Client: The target is carbon monoxide dehydrogenase from unclassified Gammaproteobacteria, possibly a single domain of it: MELEQEIEIGGSLAAVWEALNDPEVLQRSLPGCEAFDAVGENAYEIRMVVKVGPVKAKFAGEIELSDIEPLVSYTISGSGKGGVAGFASGSAAVKLTEIDPETTRLSYAVSAKVGGKLAQLGARLVDGAAKKMAADFFARFGDEINPPG

The starting minibinder is: PSSSSRSRSRSIFYSSFSFFYFRLENGEEVSREELREILESAEAFAESIREKIDEESAEIADELLALLRKYADSGDPELFLFLLFLFLYLFGDA

Co-folded model of the target and the binder:
Amino acid sequence: MELEQEIEIGGSLAAVWEALNDPEVLQRSLPGCEAFDAVGENAYEIRMVVKVGPVKAKFAGEIELSDIEPLVSYTISGSGKGGVAGFASGSAAVKLTEIDPETTRLSYAVSAKVGGKLAQLGARLVDGAAKKMAADFFARFGDEINPPG
Amino acid sequence: PSSSSRSRSRSIFYSSFSFFYFRLENGEEVSREELREILESAEAFAESIREKIDEESAEIADELLALLRKYADSGDPELFLFLLFLFLYLFGDA
Repeated sequence: MELEQEIEIGGSLAAVWEALNDPEVLQRSLPGCEAFDAVGENAYEIRMVVKVGPVKAKFAGEIELSDIEPLVSYTISGSGKGGVAGFASGSAAVKLTEIDPETTRLSYAVSAKVGGKLAQLGARLVDGAAKKMAADFFARFGDEINPPG
Repeated sequence: PSSSSRSRSRSIFYSSFSFFYFRLENGEEVSREELREILESAEAFAESIREKIDEESAEIADELLALLRKYADSGDPELFLFLLFLFLYLFGDA
């Protein structure tokens, strides 16, 4: 089992599940997402402009939802189109657990793969980057459901 | 390091990175000496944040700086840029 992270989200299990499958919520959970276009059932092409320090980096990629078990779990996968030194892809296996009728625990386990020149990166570094990206996504996701007030 | 010293180191690093990024985006060549100067600013910034990050994060930063040094020496600016992006992503707001 991959190293798991979790957050608690204000909302019922059903509400959180509905949001996890709502393309508009998913788009707003991606930092700098300018395009989120369906290319199939549960498959999307995305374009993002992400601030990295003092510059904005453009990113294009794909997202797919799979292994869908309603109200229980699914996998959200992403990949980037070509890069300077290789390729990268990642996934998060998401699981929902009811804490109480108005609070849901979202657990996720992240994995990532890199290739080409990027294969020289150590597992610790790759895992660290992937975990930060997932944490940023799910933090924004939680805010979409229960915005700070 | 103080909050003021960290802010200065971040500013120097950010400026160097911005200049480097825009030059590569415009197809300009960047010398090994220039890569080393940027690396020096990244190293200074990493040192300025060392007491704000835990030991595991410090080890990751050290590994990444070692990779940056390797590719500054070889003169591979595109891979060097990617590694700088990664460093900034992980540590830039520390």

Consultant: All structures and binding outcomes here come from computation, not measurement.

Client: What does p.Ser18Ala/p.Lys70Arg/p.Leu86Asn do to the binder?

Consultant: The predicted effect is negative. Ala18 settles against target Pro54, but Arg70 drops the hydrogen bond to target Gln120, and Asn86 only grazes target Leu125, where leucine packed. A polar amide probably suits that greasy spot poorly. The start remains the working design.

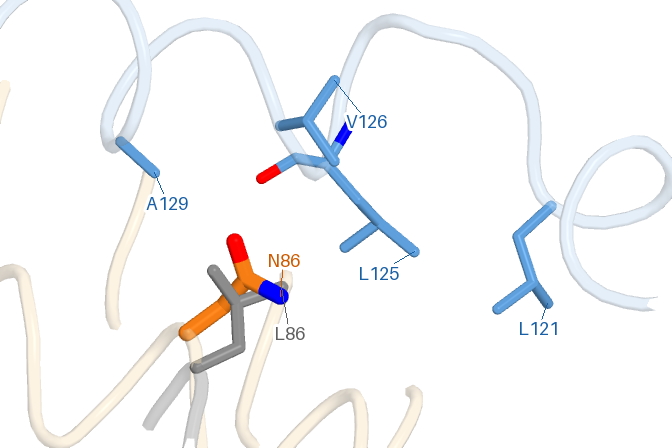
Binder p.Leu86Asn near target Leu121, Leu125, Val126 and Ala129, with the old side chain gray, the new orange and target residues blue. Only one of the repeated predictions is pictured each time, with dashes for its possible hydrogen bonds; the discussion ignores those that don't recur across predictions.

Client: And p.Leu67Val/p.Lys70Ala/p.Tyr89Phe?

Consultant: This mutant is inferior by the score. Val67 trades target Leu121 for Leu125, and Ala70 loses target Gln120. Without a hydroxyl, Phe89 cannot hydrogen-bond to target Asp136, and it lies against Pro31, Met48, Val50 and Met133. The whole binder shifts, making blame hard to assign.

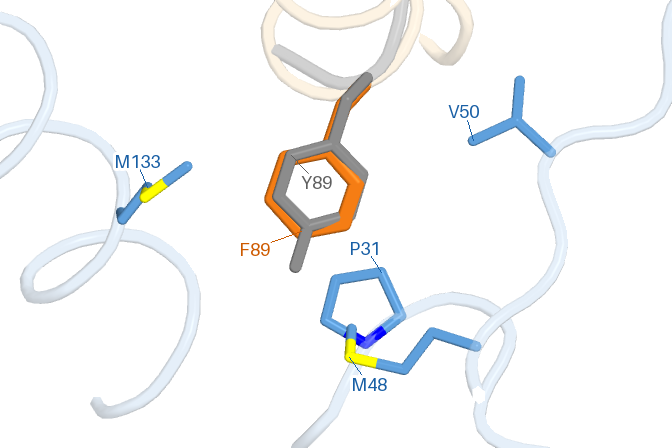
Binder p.Tyr89Phe with target Pro31, Met48, Val50 and Met133, the old binder overlaid on the new pose.

Client: How about p.Tyr14Ile/p.Ser18Ala/p.Leu90Phe?

Consultant: It is predicted to boost binding and becomes the working design. Leu90 touched target Lys132, whereas Phe90 also covers Gly128 and Ala129, small helix residues that leave room for a ring. Ala18 rests on target Pro54, while Ile14 gives up most of tyrosine's contact with that loop. The broader ring may help, though no mutation is tested alone.

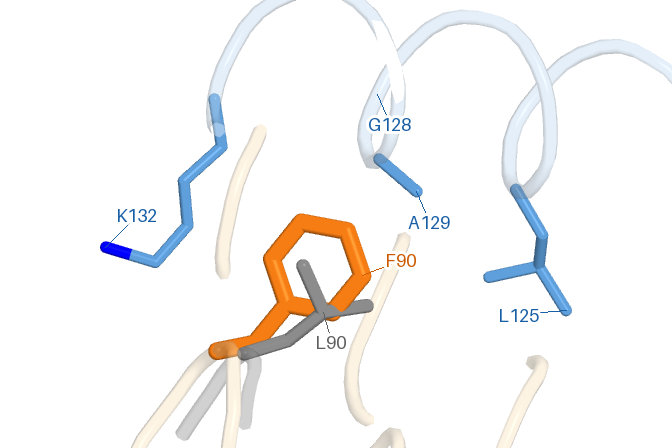
Binder p.Leu90Phe beside target Leu125, Gly128, Ala129 and Lys132.

Client: What comes of p.Ile60Phe/p.Leu86Phe/p.Tyr89Trp?

Consultant: The trio is predicted to be harmless, with no real gain, so it is not kept. Phe60 moves from target Arg124 toward Gly128, and Phe86 presses more fully on target Leu121 and Ala129. Trp89 reaches target Val50 but forfeits tyrosine's hydrogen bonds to Met133 and Asp136. Added packing may offset lost polar contacts.

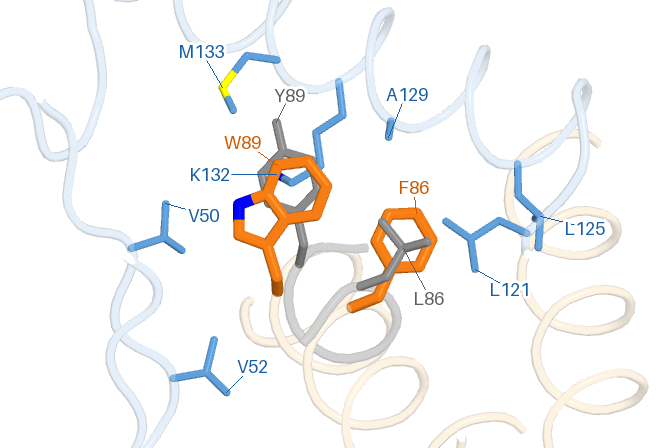
Binder p.Tyr89Trp/p.Leu86Phe among target Val50, Leu121, Ala129, Lys132 and Met133.

Client: Next, p.Ser3Ala/p.Leu67Lys/p.Leu88Phe?

Consultant: These are predicted to be helpful, and the working design takes all three. Leu67 only skimmed the target, but Lys67 lays its carbon chain on target Leu121 and hydrogen-bonds to the Gln120 backbone. Phe88 keeps leucine's partner, target Val52, with a larger surface. Ala3 makes no lasting contact, so the other two are likelier contributors.

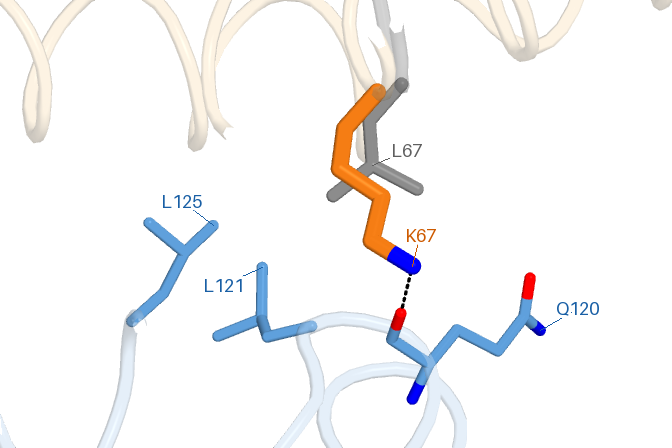
Binder p.Leu67Lys near target Gln120, Leu121 and Leu125.

Client: What about p.Lys67His/p.Glu78Tyr/p.Phe85Tyr?

Consultant: By the score, it is inferior. The shorter His67 stays on target Leu121 but misses the backbone bond, and Tyr78 touches target Val84 as glutamate did. Tyr85 leaves target Val50 and Val55, lying on Ala57 and Phe59, perhaps because these nonpolar strands accommodate a hydroxyl badly.

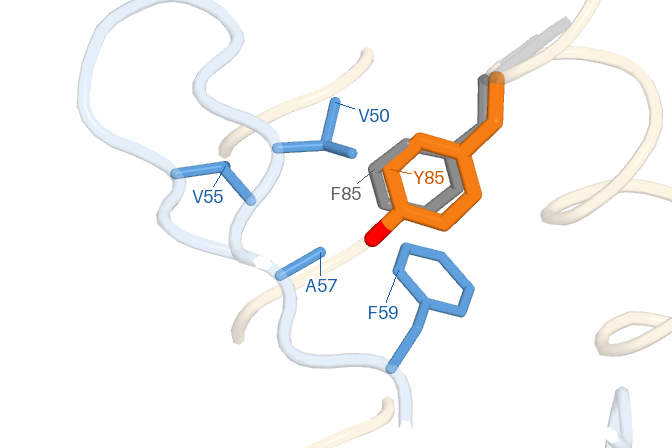
Binder p.Phe85Tyr with target Val50, Val55, Ala57 and Phe59.

Client: And p.Phe85Leu/p.Phe90Leu/p.Ala94Val?

Consultant: The predicted effect is neutral, and the working design stands. Leu85 remains on the target strands, exchanging Val55 for Phe59. Leu90 retains only target Lys132, but binder Ile60 now meets Gly128 and Lys132, possibly compensating. Val94 has no stable partner.

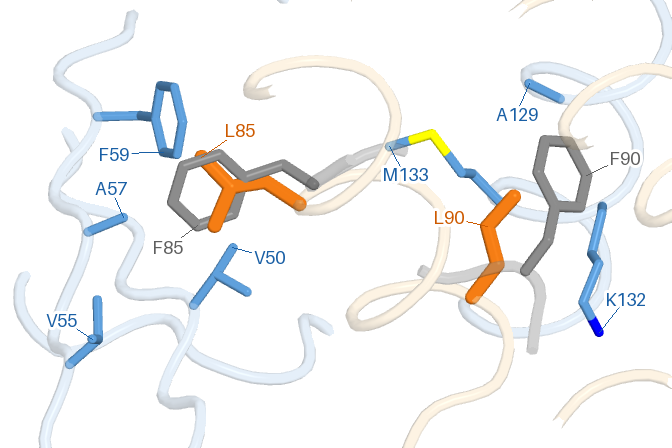
Binder p.Phe85Leu/p.Phe90Leu near target Val50, Ala57, Phe59 and Lys132.

Client: How does p.Glu59Gln/p.Leu83Tyr/p.Phe85Tyr fare?

Consultant: It is predicted to diminish binding sharply. Neutral Gln59 reduces the salt bridge with target Arg124 to a hydrogen bond and packing. Tyr83 still meets target Leu121, while Tyr85 keeps only target Ala57. Binder Asp76 also loses its salt bridge to target Lys117. Lost charge pairs and hydroxyls on nonpolar surfaces may both cost.

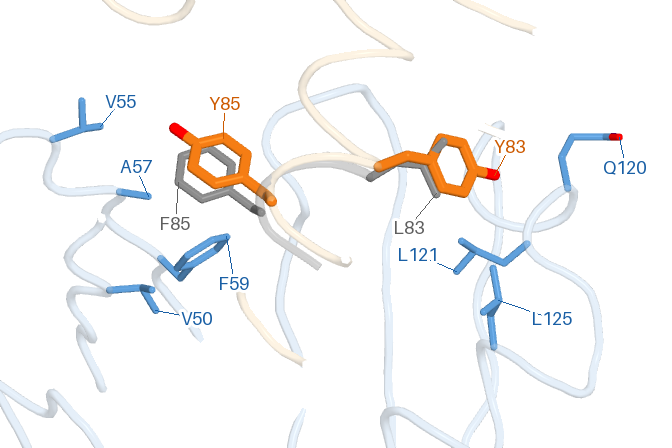
Binder p.Phe85Tyr/p.Leu83Tyr with target Val55, Ala57, Gln120 and Leu121.

Client: What happens with p.Leu79Trp/p.Phe85Ile/p.Phe88Pro?

Consultant: The predicted effect is strongly negative. Trp79 extends from target Lys117 to Ala85, Leu118 and Leu121, while Ile85 lets go of target Val50 and Val55. Pro88 still touches target Val52, but proline lacks the backbone hydrogen a helix needs. It may distort the binder's fourth helix, which supplies much of the interface.

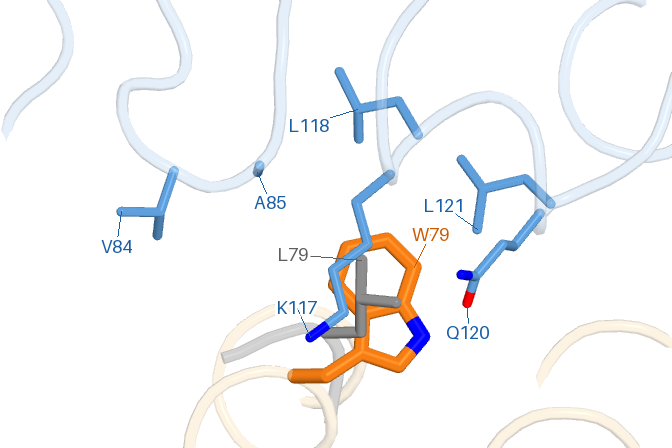
Binder p.Leu79Trp among target Ala85, Lys117, Leu118 and Leu121.

Client: And p.Ile60Leu/p.Asp76Pro/p.Phe90Asn?

Consultant: That combination is predicted to be harmful. Pro76 abolishes the salt bridge with target Lys117. Asn90 gains a backbone hydrogen bond to target Lys132 but uncovers Gly128 and Ala129. Leu60 packs there instead, apparently too little to make up for the losses.

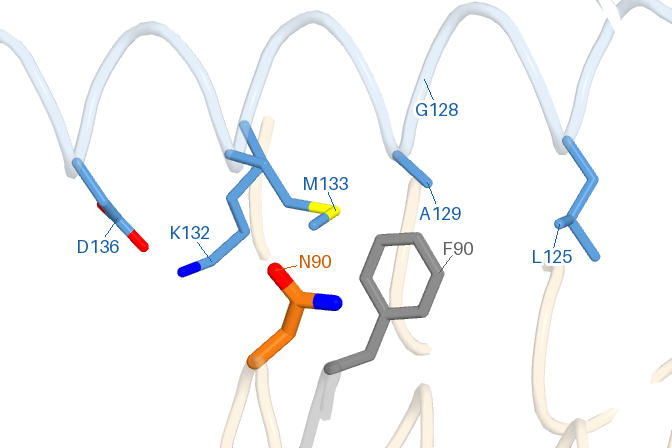
Binder p.Phe90Asn beside target Gly128, Ala129 and Lys132.

Client: What of p.Phe82Val/p.Phe85Leu/p.Ala94Val?

Consultant: The mutant is superior by the score and becomes the working design. Val82 holds target Leu118 and Leu121 with less bulk, and binder Leu86 moves from target Leu125 to Leu121. Leu85 now just brushes target Ala57 and Phe59, and Val94 stays free. Relieved crowding is conceivable, but the contacts do not explain the gain.

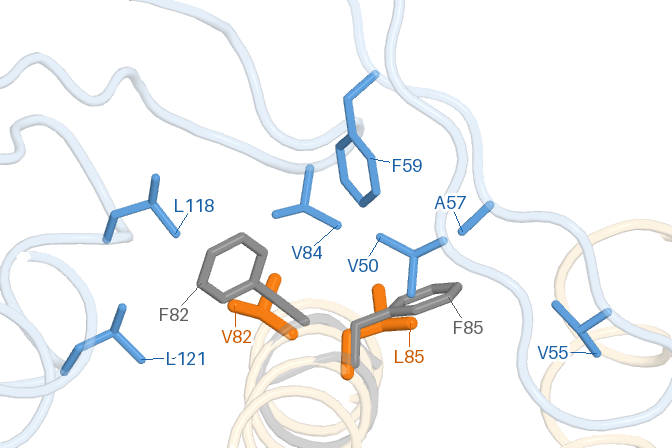
Binder p.Phe82Val/p.Phe85Leu near target Ala57, Phe59, Leu118 and Leu121.

Client: How about p.Phe22Ala/p.Leu83Tyr/p.Phe88Lys?

Consultant: It is far inferior by the score. Ala22 largely abandons target Pro54 and Val55, and Lys88 swaps packing on target Val52 for a hydrogen bond to the Lys51 backbone. Tyr83 adds one to the target's Gln120 backbone. These bonds seemingly cannot replace two rings on the target's nonpolar hairpin.

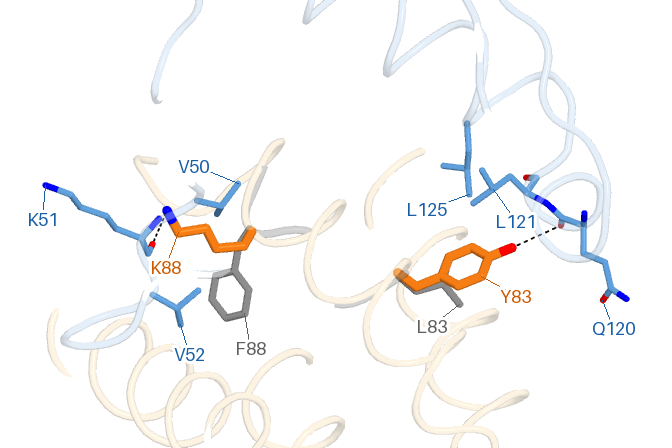
Binder p.Leu83Tyr/p.Phe88Lys with target Lys51, Val52, Gln120 and Leu121.

Client: And p.Tyr21Asp/p.Val82Leu/p.Tyr89Arg?

Consultant: Predicted binding is greatly diminished. Asp21 leaves target Val55, Leu82 keeps target Leu118 but not Leu121, and Arg89 gives up target Lys132 and Met133, scarcely reaching Val50. The binder moves and forms new backbone bonds, including one from Asp21 to target Lys58. Putting charges on nonpolar contacts plausibly unseats it.

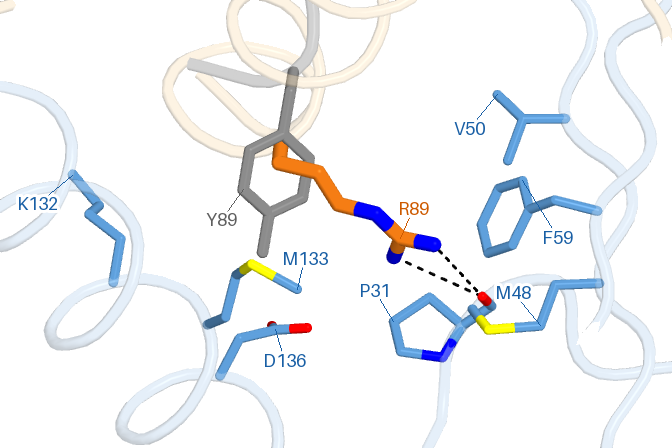
Binder p.Tyr89Arg with target Val50, Lys132, Met133 and Asp136.

Client: What does p.Leu79Gln/p.Leu85Thr/p.Phe90Ser do?

Consultant: It is predicted to be very harmful. Gln79 hydrogen-bonds to target Gln120 but stops packing on Lys117, and Ser90 leaves target Gly128 and Ala129 uncovered. Although Thr85 picks up target Val52 and Val55, three polar replacements probably bury too little hydrophobic surface.

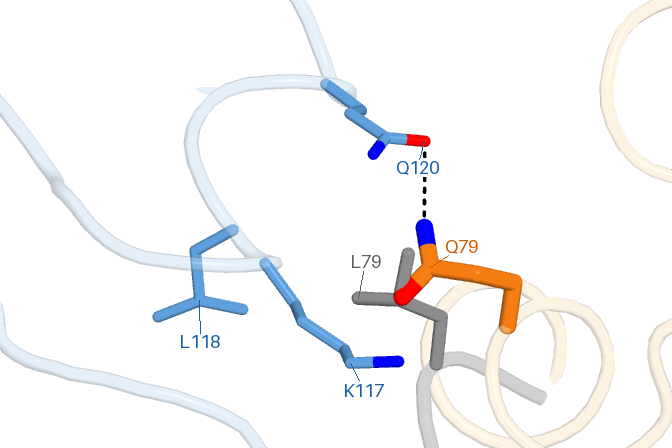
Binder p.Leu79Gln beside target Lys117, Leu118 and Gln120.

Client: And p.Glu63Phe/p.Glu78Ser/p.Tyr89Met?

Consultant: Here the predicted effect is negative. Phe63 lies on target Arg124 and Leu125 as glutamate did, but without a complementary charge. Ser78 turns a salt bridge with target Lys117 into a hydrogen bond. Met89 preserves packing on target Lys132 and Met133, yet loses tyrosine's bond to the Met133 backbone. Weaker polar pairing may be responsible.

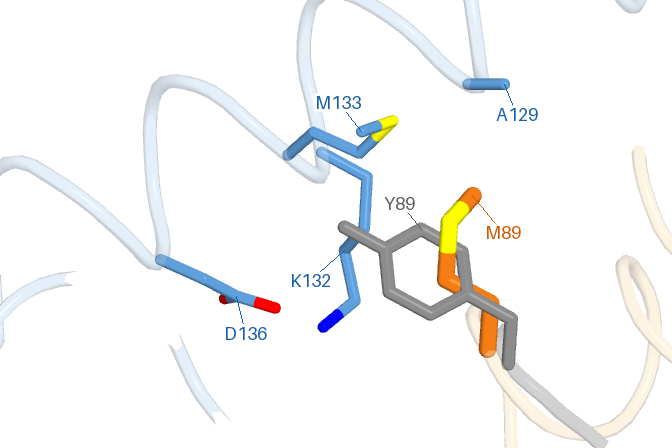
Binder p.Tyr89Met with target Ala129, Lys132 and Met133.

Client: What about p.Glu59His/p.Lys67Val/p.Leu79Met?

Consultant: These mutations are predicted to diminish binding. His59 touches target Arg124 without a salt bridge, and short Val67 hardly reaches target Leu121. Met79 leaves target Gln120 for Ala85 and Leu118, while binder Glu78 loses its pairing with target Lys117. Again, broken charge pairs are a plausible cause.

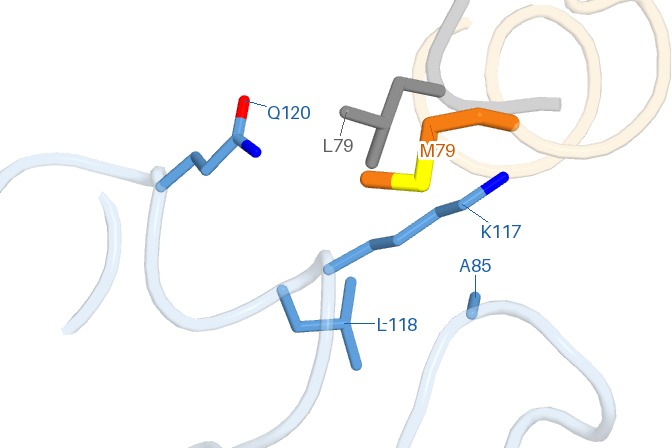
Binder p.Leu79Met near target Ala85, Lys117, Leu118 and Gln120.

Client: And p.Ala18Thr/p.Leu86Lys/p.Tyr89Arg?

Consultant: The predicted effect is severely negative. No reliable binding arrangement emerges, so new contacts cannot be described. Previously, Ala18 sat on target Pro54, Leu86 on Leu121, and Tyr89 on Lys132 and Met133. Two positive charges on that hydrophobic face, near the target's own lysines, are likely unwelcome.

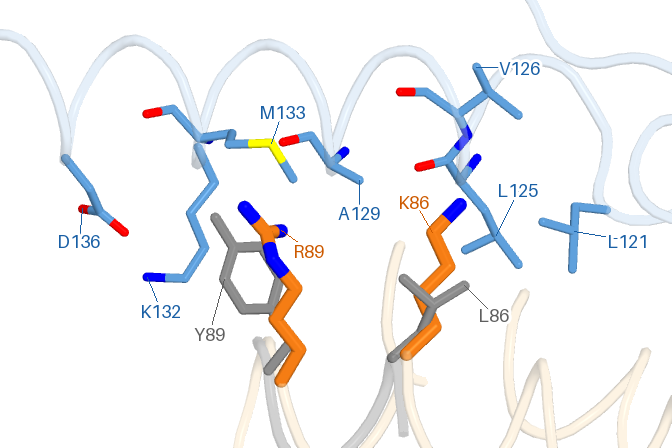
Binder p.Tyr89Arg/p.Leu86Lys overlaid on the earlier design's pose, with target Leu121, Leu125, Lys132 and Met133.

Client: Which design is best overall?

Consultant: The working design that took p.Phe82Val/p.Phe85Leu/p.Ala94Val, on top of p.Tyr14Ile/p.Ser18Ala/p.Leu90Phe and p.Ser3Ala/p.Leu67Lys/p.Leu88Phe. It is far superior to the start by the score, and its interface is predicted with confidence: PSASSRSRSRSIFISSFAFFYFRLENGEEVSREELREILESAEAFAESIREKIDEESAEIADELLAKLRKYADSGDPELFLVLLLLFFYFFGDV

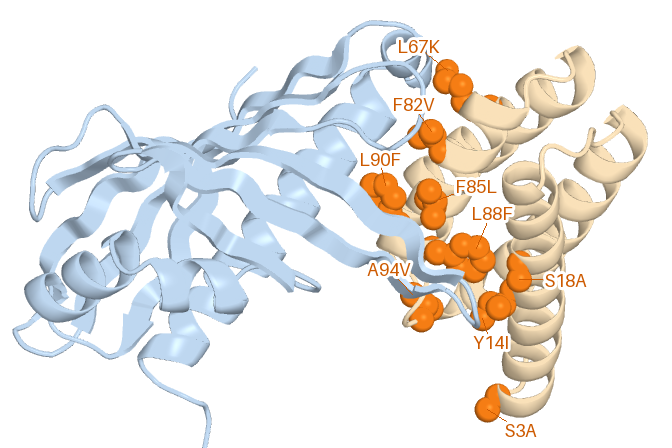
The final complex, with the target pale blue, the binder pale orange and side chains that differ from the start as orange spheres.

Client: So what does this target want from a binder?

Consultant: The predictions favor a hydrophobic face with charged edges, though grouped mutations make each preference an inference. Target Val52, Pro54 and Val55 take nonpolar and aromatic cover from binder Ile14, Phe17, Ala18, Tyr21, Phe22 and Phe88. Target Lys117 through Leu125 suits aliphatic side chains at binder 64, 79, 82, 83 and 86, with long Lys67 alongside and Tyr71 bonding to target Gln120.

Binder Phe90 covers target Gly128 and Ala129, and Tyr89 both packs and hydrogen-bonds at target Met133. Leucine and tryptophan, respectively, appear tolerable there, and binder 85 accepts leucine or phenylalanine. At the edges, the predictions favor acids: binder Glu59 against target Arg124, and Asp76 and Glu78 against target Lys117.

They disfavor removing those acids, putting charged or small polar residues on the hydrophobic face, tyrosine at binder 83 or 85, and proline within the fourth helix.